The target is a GyrI-like domain-containing protein from Bacteroidota.

Target sequence: MIQPNIIELQPKRMLGKSVRMTLAENKTYELWRSFQMQRSIIENAVGNDLYSLQLYDQLLDPQSFLPTTPFTKWALTEVTNQDNIPKGYKPFVLSGGLYAVFDLIGSIPEFIALNNYIFAEWLPNSNYQLDHRAHFELLGQNYKPNDPASEEQVWIPIKIK

Starting minibinder: MKRKRDDDDDDDDDDEDEDDDDAEEEMRRELRKLLKEIEELYEELEKAIEKGKKKSEVKEILKLLIILMFTILKFYQQLALAIFSN

In silico complex, binder last:
């Protein structure tokens, strides 16, 4: 039984790149390649954590989400300020608020299983409902591509029912 | 893998490149398998709609398709971050 930490997120200033995409028209590789290739020009990053973030046009409803449902995907890093925005990057303010935070150990199969658990079992049986704010994964120092020991966090925006 | 068969200097560091190429090629192979599974599910979905199958059966195929598409999305992220780390 997986239990999240319930966390009140403080707002964060970020720089990154975004793309409008769908699951059927997947632009994730180009997004992350573009973000990473020029990342060194960001001189005021707060640590090395990366944020893989989704903005949905409507409150997310897993039963109505389709391969053609458009959404905005961001690759982001936290910065101390947004006073000087390097060319090619855009500012983003991650709003604060209540989140359910799930620790994930493993790679892609474990991520998929966790996501299914969150929306099919945990959320419906909790005292919370989704809030229309950013969904994201936090890729910290123990994130390791294609590695069963990889760690990341899945952050789900919530509010009390 | 080697360089571009140019007459550049050496390949003393090629061992690291070969290890990265093997892992990258494995990820690309898995990605190709998933893309083929998605194509097969699209065909199955199309056939189910044409035959007038029950809405619950069509929805189940669509659910599997969405799960695989999220899997592909994470594979692309993983691949890009493996190649362009730092």
């Amino acid at each position: 039984m997986i239990q999240p930490n319930i966390i009140e997120l403080q707002p964060k200033r970020m720089l990154g790149k975004s793309v409008r995409m769908t699951l059927a028209e997947n632009k994730t590789y180009e997004l992350w390649r573009s973000f990473q290739m020029q990342r060194s020009i960001i001189e005021n990053a707060v640590g090395n954590d990366l944020y893989s973030l989704q903005l949905y046009d409507q409150l997310l409803d897993p039963q109505s989400f389709l391969p053609t449902t458009p959404f905005t995907k961001w690759a982001l890093t936290e910065v101390t300020n947004q006073d000087n925005i390097p060319k090619g990057y855009k500012p983003f303010v991650l709003s604060g608020g209540l989140y359910a935070v799930f620790d994930l150990i493993g790679s892609i199969p474990e991520f998929i299983a966790l996501n299914n658990y969150i929306f099919a079992e945990w959320l419906p049986n909790s005292n919370y409902q989704l809030d229309h704010r950013a969904h994201f994964e936090l890729l910290g120092q123990n994130y390791k591509p294609n590695d069963p020991a990889s760690e990341e966090q899945v952050w789900i925006p919530i509010k009390i029912k | 893998m080697k360089r571009k068969r140019d007459d550049d200097d050496d390949d003393d560091d090629d061992d690291e490149d070969e290890d990265d190429d093997d892992a990258e090629e494995e990820m690309r192979r898995e990605l190709r398998k998933l893309l083929k599974e998605i194509e097969e599910l699209y065909e199955e979905l199309e056939k189910a709609i044409e035959k007038g199958k029950k809405k619950s059966e069509v929805k189940e195929i669509l659910k599997l398709l969405i799960i695989l598409m999220f899997t592909i999305l994470k594979f692309y992220q993983q691949l890009a971050l493996a190649i362009f780390s730092n």

Every structure and binding outcome here is a computed prediction, not a measurement.

## Mutant 1

Met69Ile + Lys74Leu + Tyr76Leu changes the binder's second helix. Met69 rests on the target's Leu23, Ala24 and Pro67, Lys74 forms salt bridges with its Glu137 and Glu152, and Tyr76 lies against its Asn26, Thr28 and Tyr29.

There is reason to expect much weaker binding, so the starting design remains the parent. The model finds no reliable placement for this mutant. Removing the positive charge beside two glutamates is one plausible cause.

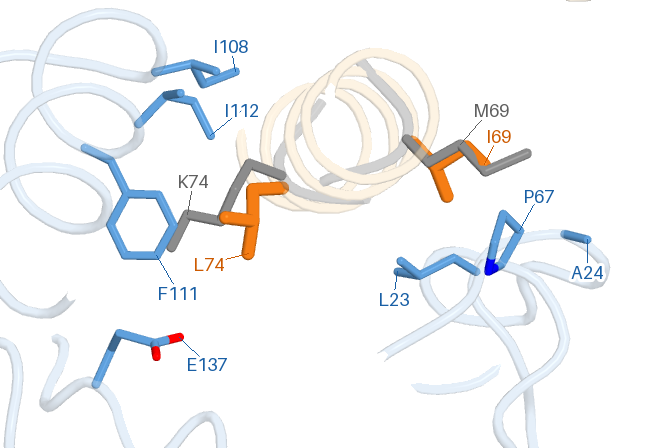
Lys74Leu and Met69Ile laid onto the parent's pose, with old side chains gray, new ones orange, and target residues, including Leu23, Pro67 and Glu137, blue. The close-ups each come from a single predicted structure, whose polar contacts are dashed; the description keeps to bonds found in a majority of the models.

## Mutant 2

In Lys59Asn + Met69His + Phe84Tyr, the outgoing Lys59 has no steady partner, Met69 sits by the target's Leu23, and Phe84 leans on its Arg33 and Met37.

The predicted interaction keeps the strength of the parent, which stays in place. His69 hydrogen-bonds to the target's Tyr56, and Tyr84 preserves the phenylalanine's contacts. The binder's Leu62 and Ile66 trade target Pro67 for Pro62, so gains and losses may cancel.

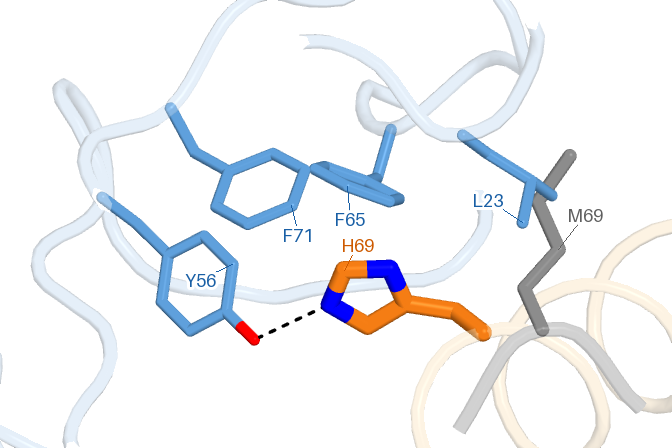
Met69His among target Leu23, Tyr56, Phe65 and Phe71, with the parent laid onto the new pose.

## Mutant 3

Lys74Arg + Tyr76Leu + Phe84Ser replaces the binder's salt-bridging lysine and the rings resting on target Tyr29 and Met37.

The predicted effect on binding is unfavorable. Arg74 pairs with target Glu152 but not Glu137. Leu76 keeps the tyrosine's neighbors, while Ser84 hydrogen-bonds to target Arg33 and loses Met37. The missing salt bridge and reduced nonpolar contact could both contribute.

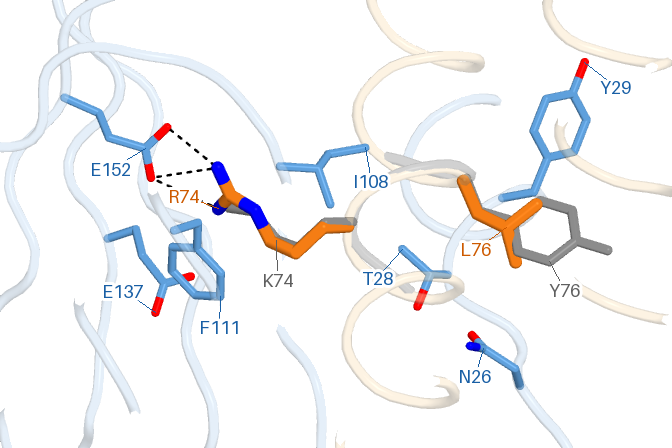
Lys74Arg and Tyr76Leu with target Tyr29, Glu137 and Glu152.

## Mutant 4

Next is Gln77Tyr + Gln78Met + Ser85Leu. Gln77 touches the target's Trp32 and hydrogen-bonds to its Ser52, Gln78 bonds to its Asn146 backbone, and Ser85 grazes its Gln36.

Binding is expected to be far weaker. Tyr77 hydrogen-bonds to target Glu137 and Glu152, while the binder's Lys74 loses its bridge to Glu137. Met78 gives up the backbone bond, and Leu85 reaches target Pro145. The bulky tyrosine may be disrupting a polar network that suits glutamine.

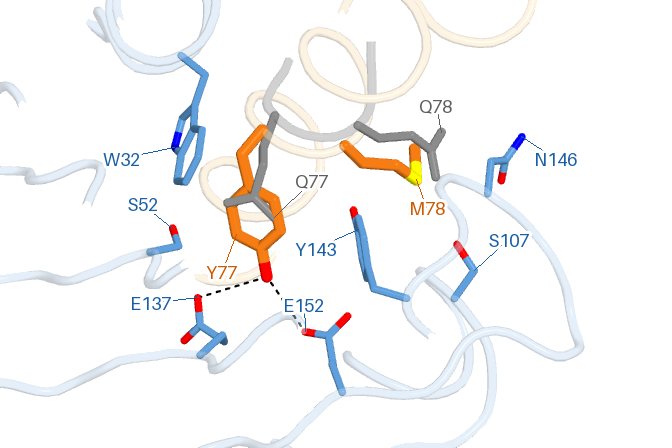
Gln77Tyr and Gln78Met with target Trp32, Ser52, Glu137 and Asn146.

## Mutant 5

Gln77Asp + Ile83Leu + Phe84Gln alters the same glutamine, an isoleucine that skims target Tyr29, and the ring on target Arg33 and Met37.

The modelled interaction loses much of the parent's strength, and the binder shifts. Asp77 hydrogen-bonds to the target's Trp32 and Ser52 and pairs with its Lys73, but also sits near its Glu137, where repulsion may outweigh those gains. Leu83 and Gln84 settle on target Tyr29, and position 84 loses Met37.

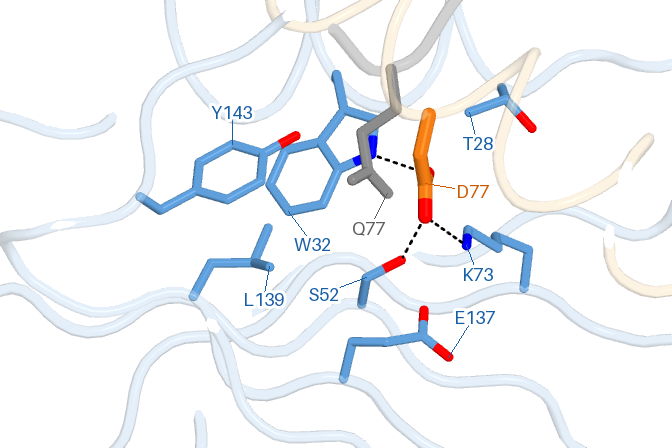
Gln77Asp near target Trp32, Ser52, Lys73 and Glu137.

## Mutant 6

Leu62Ile + Thr71Ile + Phe84Met changes residues that touch the target's Pro67, its Ile108, and its Arg33 and Met37, respectively.

The prediction is essentially no effect, and the mutations are not kept. Ile62 stays on Pro67, Ile71 adds target Ile112, and Met84 lies against target Gln36 and Met37. These sites seem to accept more than one nonpolar shape.

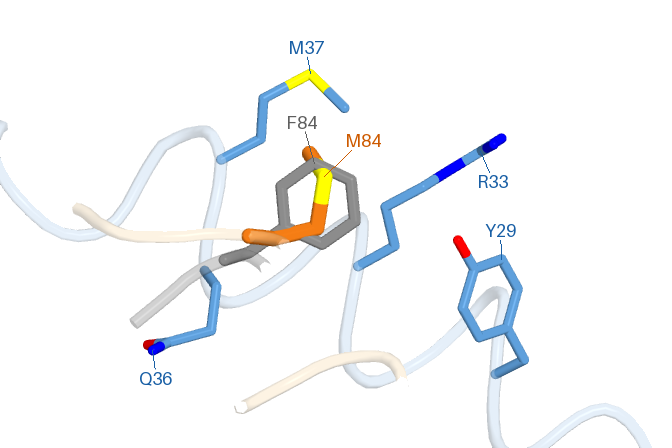
Phe84Met beside target Tyr29, Arg33, Gln36 and Met37.

## Mutant 7

In Arg28Trp + Met69Gln + Tyr76Phe, the original Arg28 just reaches target Tyr29, Tyr76 lies against it, and Met69 covers target Leu23, Ala24 and Pro67.

There is reason to expect that this weakens binding. Trp28 rests on Tyr29 and Phe76 retains the tyrosine's contacts, but Gln69 keeps only Leu23. The binder's Gln78 also loses packing against target Pro145 and Asn146. An amide may cover the nonpolar patch around position 69 less well than methionine does.

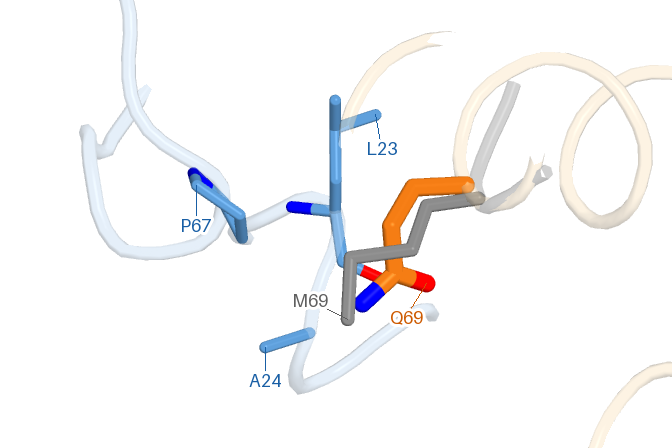
Met69Gln with target Leu23, Ala24 and Pro67.

## Mutant 8

Met27Leu + Thr71Gly + Leu81Ile spans both binder helices. Met27 touches the target's Asn146, Thr71 its Ile108, and Leu81 its Trp32, Gln36 and Tyr143.

The predicted interaction gains strength, and this mutant becomes the parent. Leu27 and Ile81 keep the same partners, while Gly71 makes little contact. Elsewhere, binder Leu34 gains target Ile112, and binder Ile66 gains target Leu23 and Phe65, though a few other contacts drop out. Removing a side chain may let the helices settle differently, but no single mutation can take the credit.

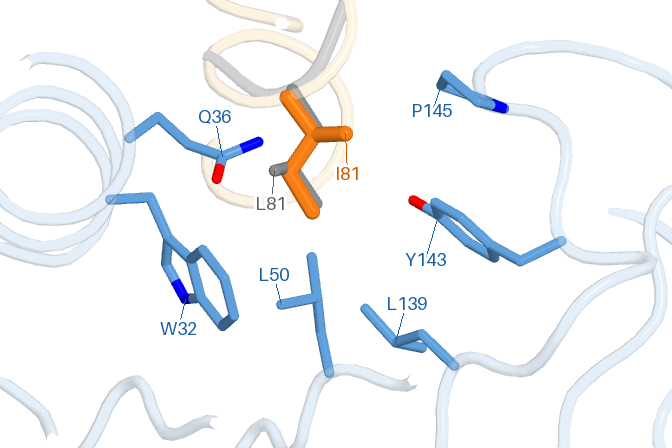
Leu81Ile among target Trp32, Gln36 and Tyr143.

## Mutant 9

Ile66Leu + Ile67Phe + Gln77Leu starts from this new parent. Ile66 sits on the target's Leu23, Phe65, Leu66 and Pro67, Ile67 meets its Ile112, Asn115 and Asn116, and Gln77 now hydrogen-bonds to its Tyr143.

The computed effect is strongly unfavorable. Position 66 touches only target Pro62 and Phe65, and Phe67 trades target Ile112 for Phe119. Leu77 stays on target Trp32 but cannot form the hydrogen bond. That loss and the rearranged packing are both plausible causes.

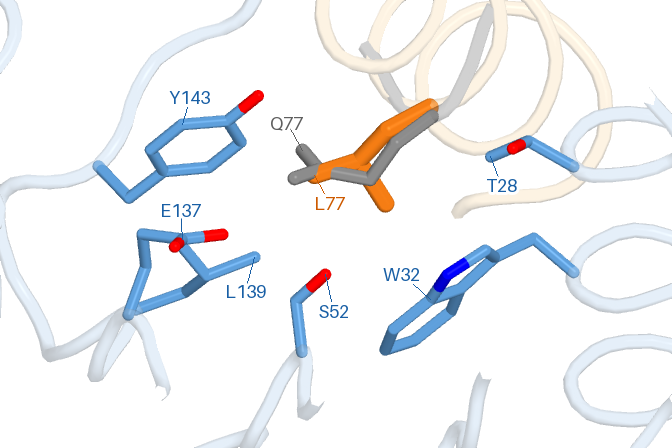
Gln77Leu with target Trp32, Ser52, Leu139 and Tyr143.

## Mutant 10

Lys63Ser + Phe70Tyr + Gln78Phe replaces a lysine that brushes the target's Pro62 and Gln63, a ring on its Leu23, Tyr56 and Phe65, and a glutamine on its Pro145 and Asn146.

Much weaker binding is expected. Ser63 has no steady partner, Tyr70 leaves the old patch to hydrogen-bond with target Gln54 and Glu137, and Phe78 gains neighbors but loses Asn146. The new hydrogen bonds may not repay the cost of taking a hydroxyl out of water.

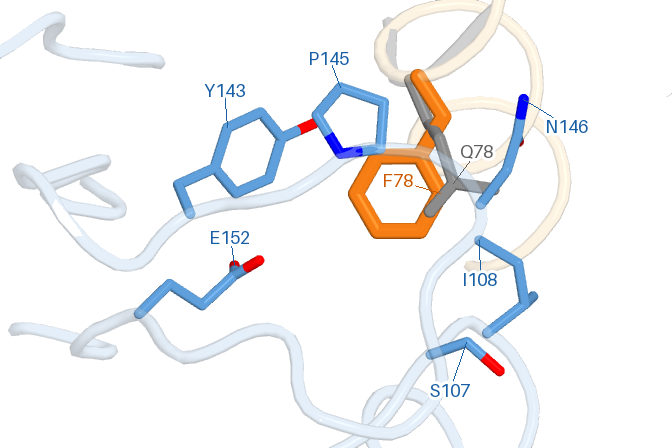
Gln78Phe near target Ile108, Tyr143, Pro145 and Asn146.

## Mutant 11

In Glu30Arg + Leu62Val + Leu79Gly, the outgoing Glu30 skims the target's Ser107 to Pro109, Leu62 touches its Leu66, and Leu79 covers its Tyr29.

The predicted interaction loses a great deal of strength against the parent. All three new residues make only glancing contact, and binder Gln77 loses its bond to target Tyr143. Gly79 is a likely contributor, since it removes packing on Tyr29 and may loosen the helix.

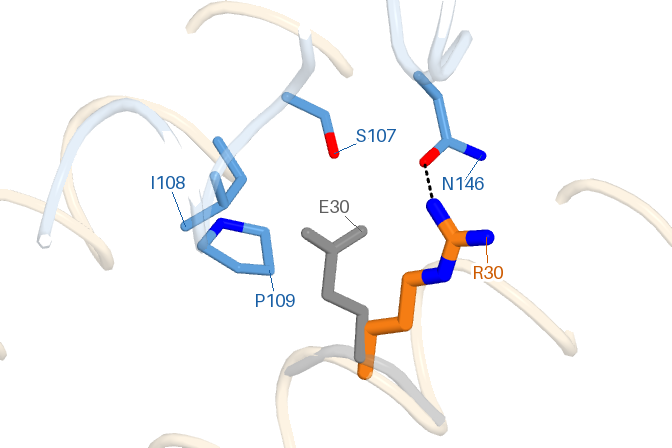
Glu30Arg beside target Ser107, Ile108, Pro109 and Asn146.

## Mutant 12

Leu27Val + Leu62Val + Met69Leu changes the side chains on the target's Asn146, its Leu66, and its Leu23 and Pro67, respectively.

No real effect is predicted, and the parent stays. Val27 and Leu69 hold the same partners, while Val62 makes only light contact. Its tolerance here suggests that the previous mutant's loss comes mainly from Glu30Arg, Leu79Gly or both.

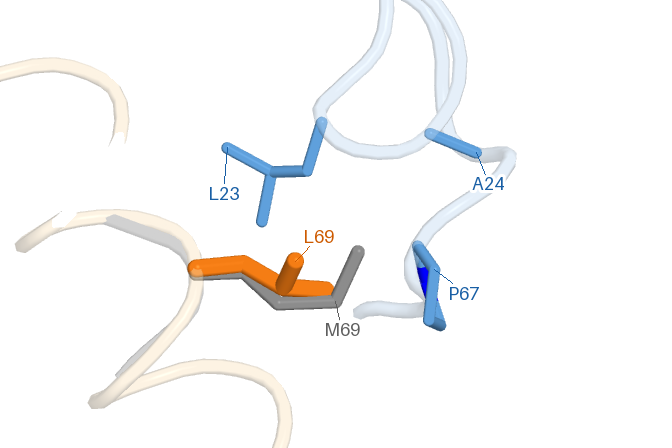
Met69Leu with target Leu23, Ala24 and Pro67.

## Mutant 13

Leu62Ile + Lys74Met + Ala80Gly alters the leucine on target Leu66, the lysine bridging target Glu137 and Glu152, and the alanine against target Tyr29 and Trp32.

There is reason to expect weaker binding. Ile62 keeps its partner, but Gly80 hardly reaches the target. Met74 retains the lysine's packing on target Ile108 and Phe111 without either salt bridge, which again suggests that the charge matters.

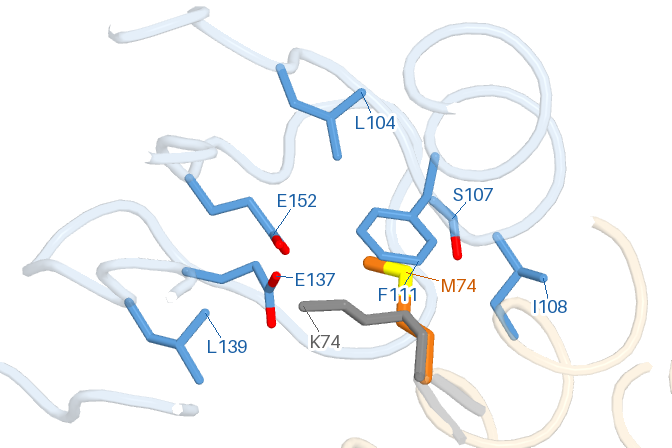
Lys74Met among target Ile108, Phe111, Glu137 and Glu152.

## Mutant 14

Lys63Leu + Phe70Leu + Phe84Tyr replaces the lysine that grazes target Pro62, the ring on target Leu23, Tyr56 and Phe65, and the ring on target Arg33 and Met37.

The modelled interaction gains strength over the parent, and all three mutations are kept. Leu63 nestles against the target's Pro62, Phe119 and Ala120, Tyr84 adds a hydrogen bond to its Arg33, and Leu70 makes little contact. The new nonpolar packing at 63 is a plausible source of the gain, especially as Phe84Tyr also appears in the neutral mutant 2, but it is not tested alone.

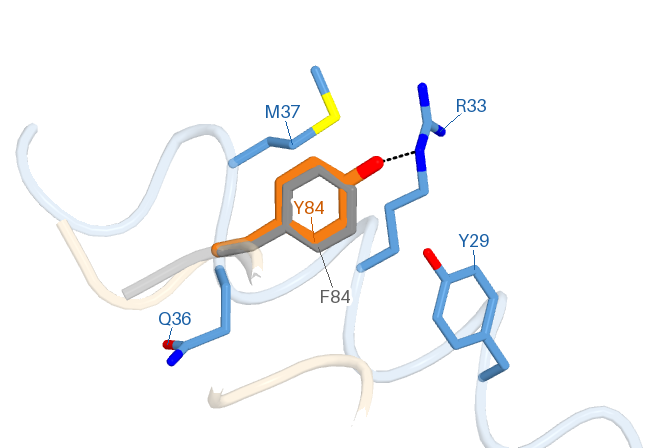
Phe84Tyr beside target Tyr29, Arg33, Gln36 and Met37.

## Mutant 15

In Leu62Phe + Leu65Val + Gly71Val, the parent's Leu62 touches the target's Leu66, Leu65 brushes its Pro67, and Gly71 skims its Ile108, Phe111 and Ile112.

The predicted effect is strongly unfavorable, and the binder shifts. Phe62 spreads over target Leu60 to Pro62 and Phe65, Val65 meets target Phe65 and Pro67, and Val71 meets target Ile112. Meanwhile, the binder's Leu34 loses Ile112 and its Leu63 loses Pro62. Added bulk may displace the helix, perhaps mainly at 62, since mutant 6 tolerates isoleucine at 71.

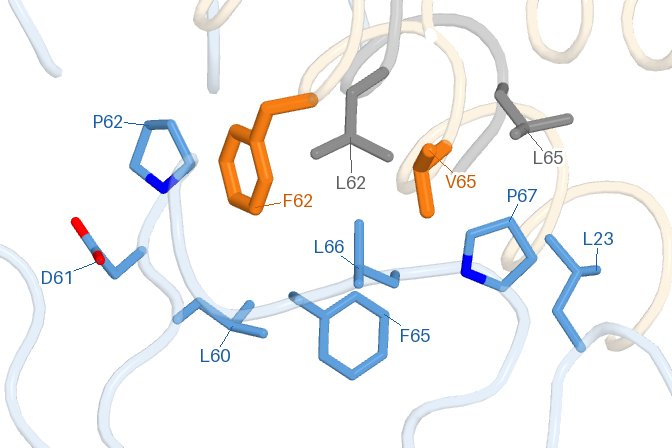
Leu62Phe and Leu65Val near target Pro62, Phe65 and Pro67, with the parent laid onto the new pose.

## What the target wants

The best predicted binder is mutant 14, which differs from the start by Met27Leu + Lys63Leu + Phe70Leu + Thr71Gly + Leu81Ile + Phe84Tyr.

Final sequence: MKRKRDDDDDDDDDDEDEDDDDAEEELRRELRKLLKEIEELYEELEKAIEKGKKKSEVKEILLLLIILMLGILKFYQQLAIAIYSN

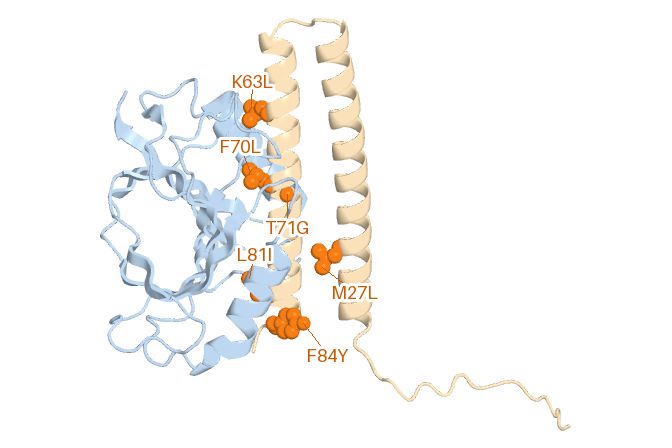
The final complex, with the target pale blue, the binder pale orange, and side chains that differ from the start as orange spheres.

The predictions favor an interface carried by the binder's second helix, with a specific polar center. Lys74 bridges the target's Glu137 and Glu152, Gln77 hydrogen-bonds to its Ser52 and Tyr143, and Gln78 bonds to its Asn146 backbone. Every mutant that changes one of these is predicted to bind more weakly, though always with other mutations alongside.

Around that center, the models favor nonpolar side chains of moderate size: Leu63 on the target's Pro62 and Phe119, Ile66 and Met69 on its Leu23 and Pro67, Ile67 on its Ile112, and Leu79, Ala80 and Ile81 along its Tyr29 and Trp32. Position 84 suits a side chain that reaches target Met37, whether tyrosine, phenylalanine or methionine. There is some freedom at 27, 62 and 71, and position 69 also appears to accept leucine or histidine.

The predictions argue against an acid, a ring or a purely nonpolar side chain at 77, glycine at 79 or 80, and a bulky ring at 62. They favor adding contacts in ways that leave the polar center and the binder's placement intact.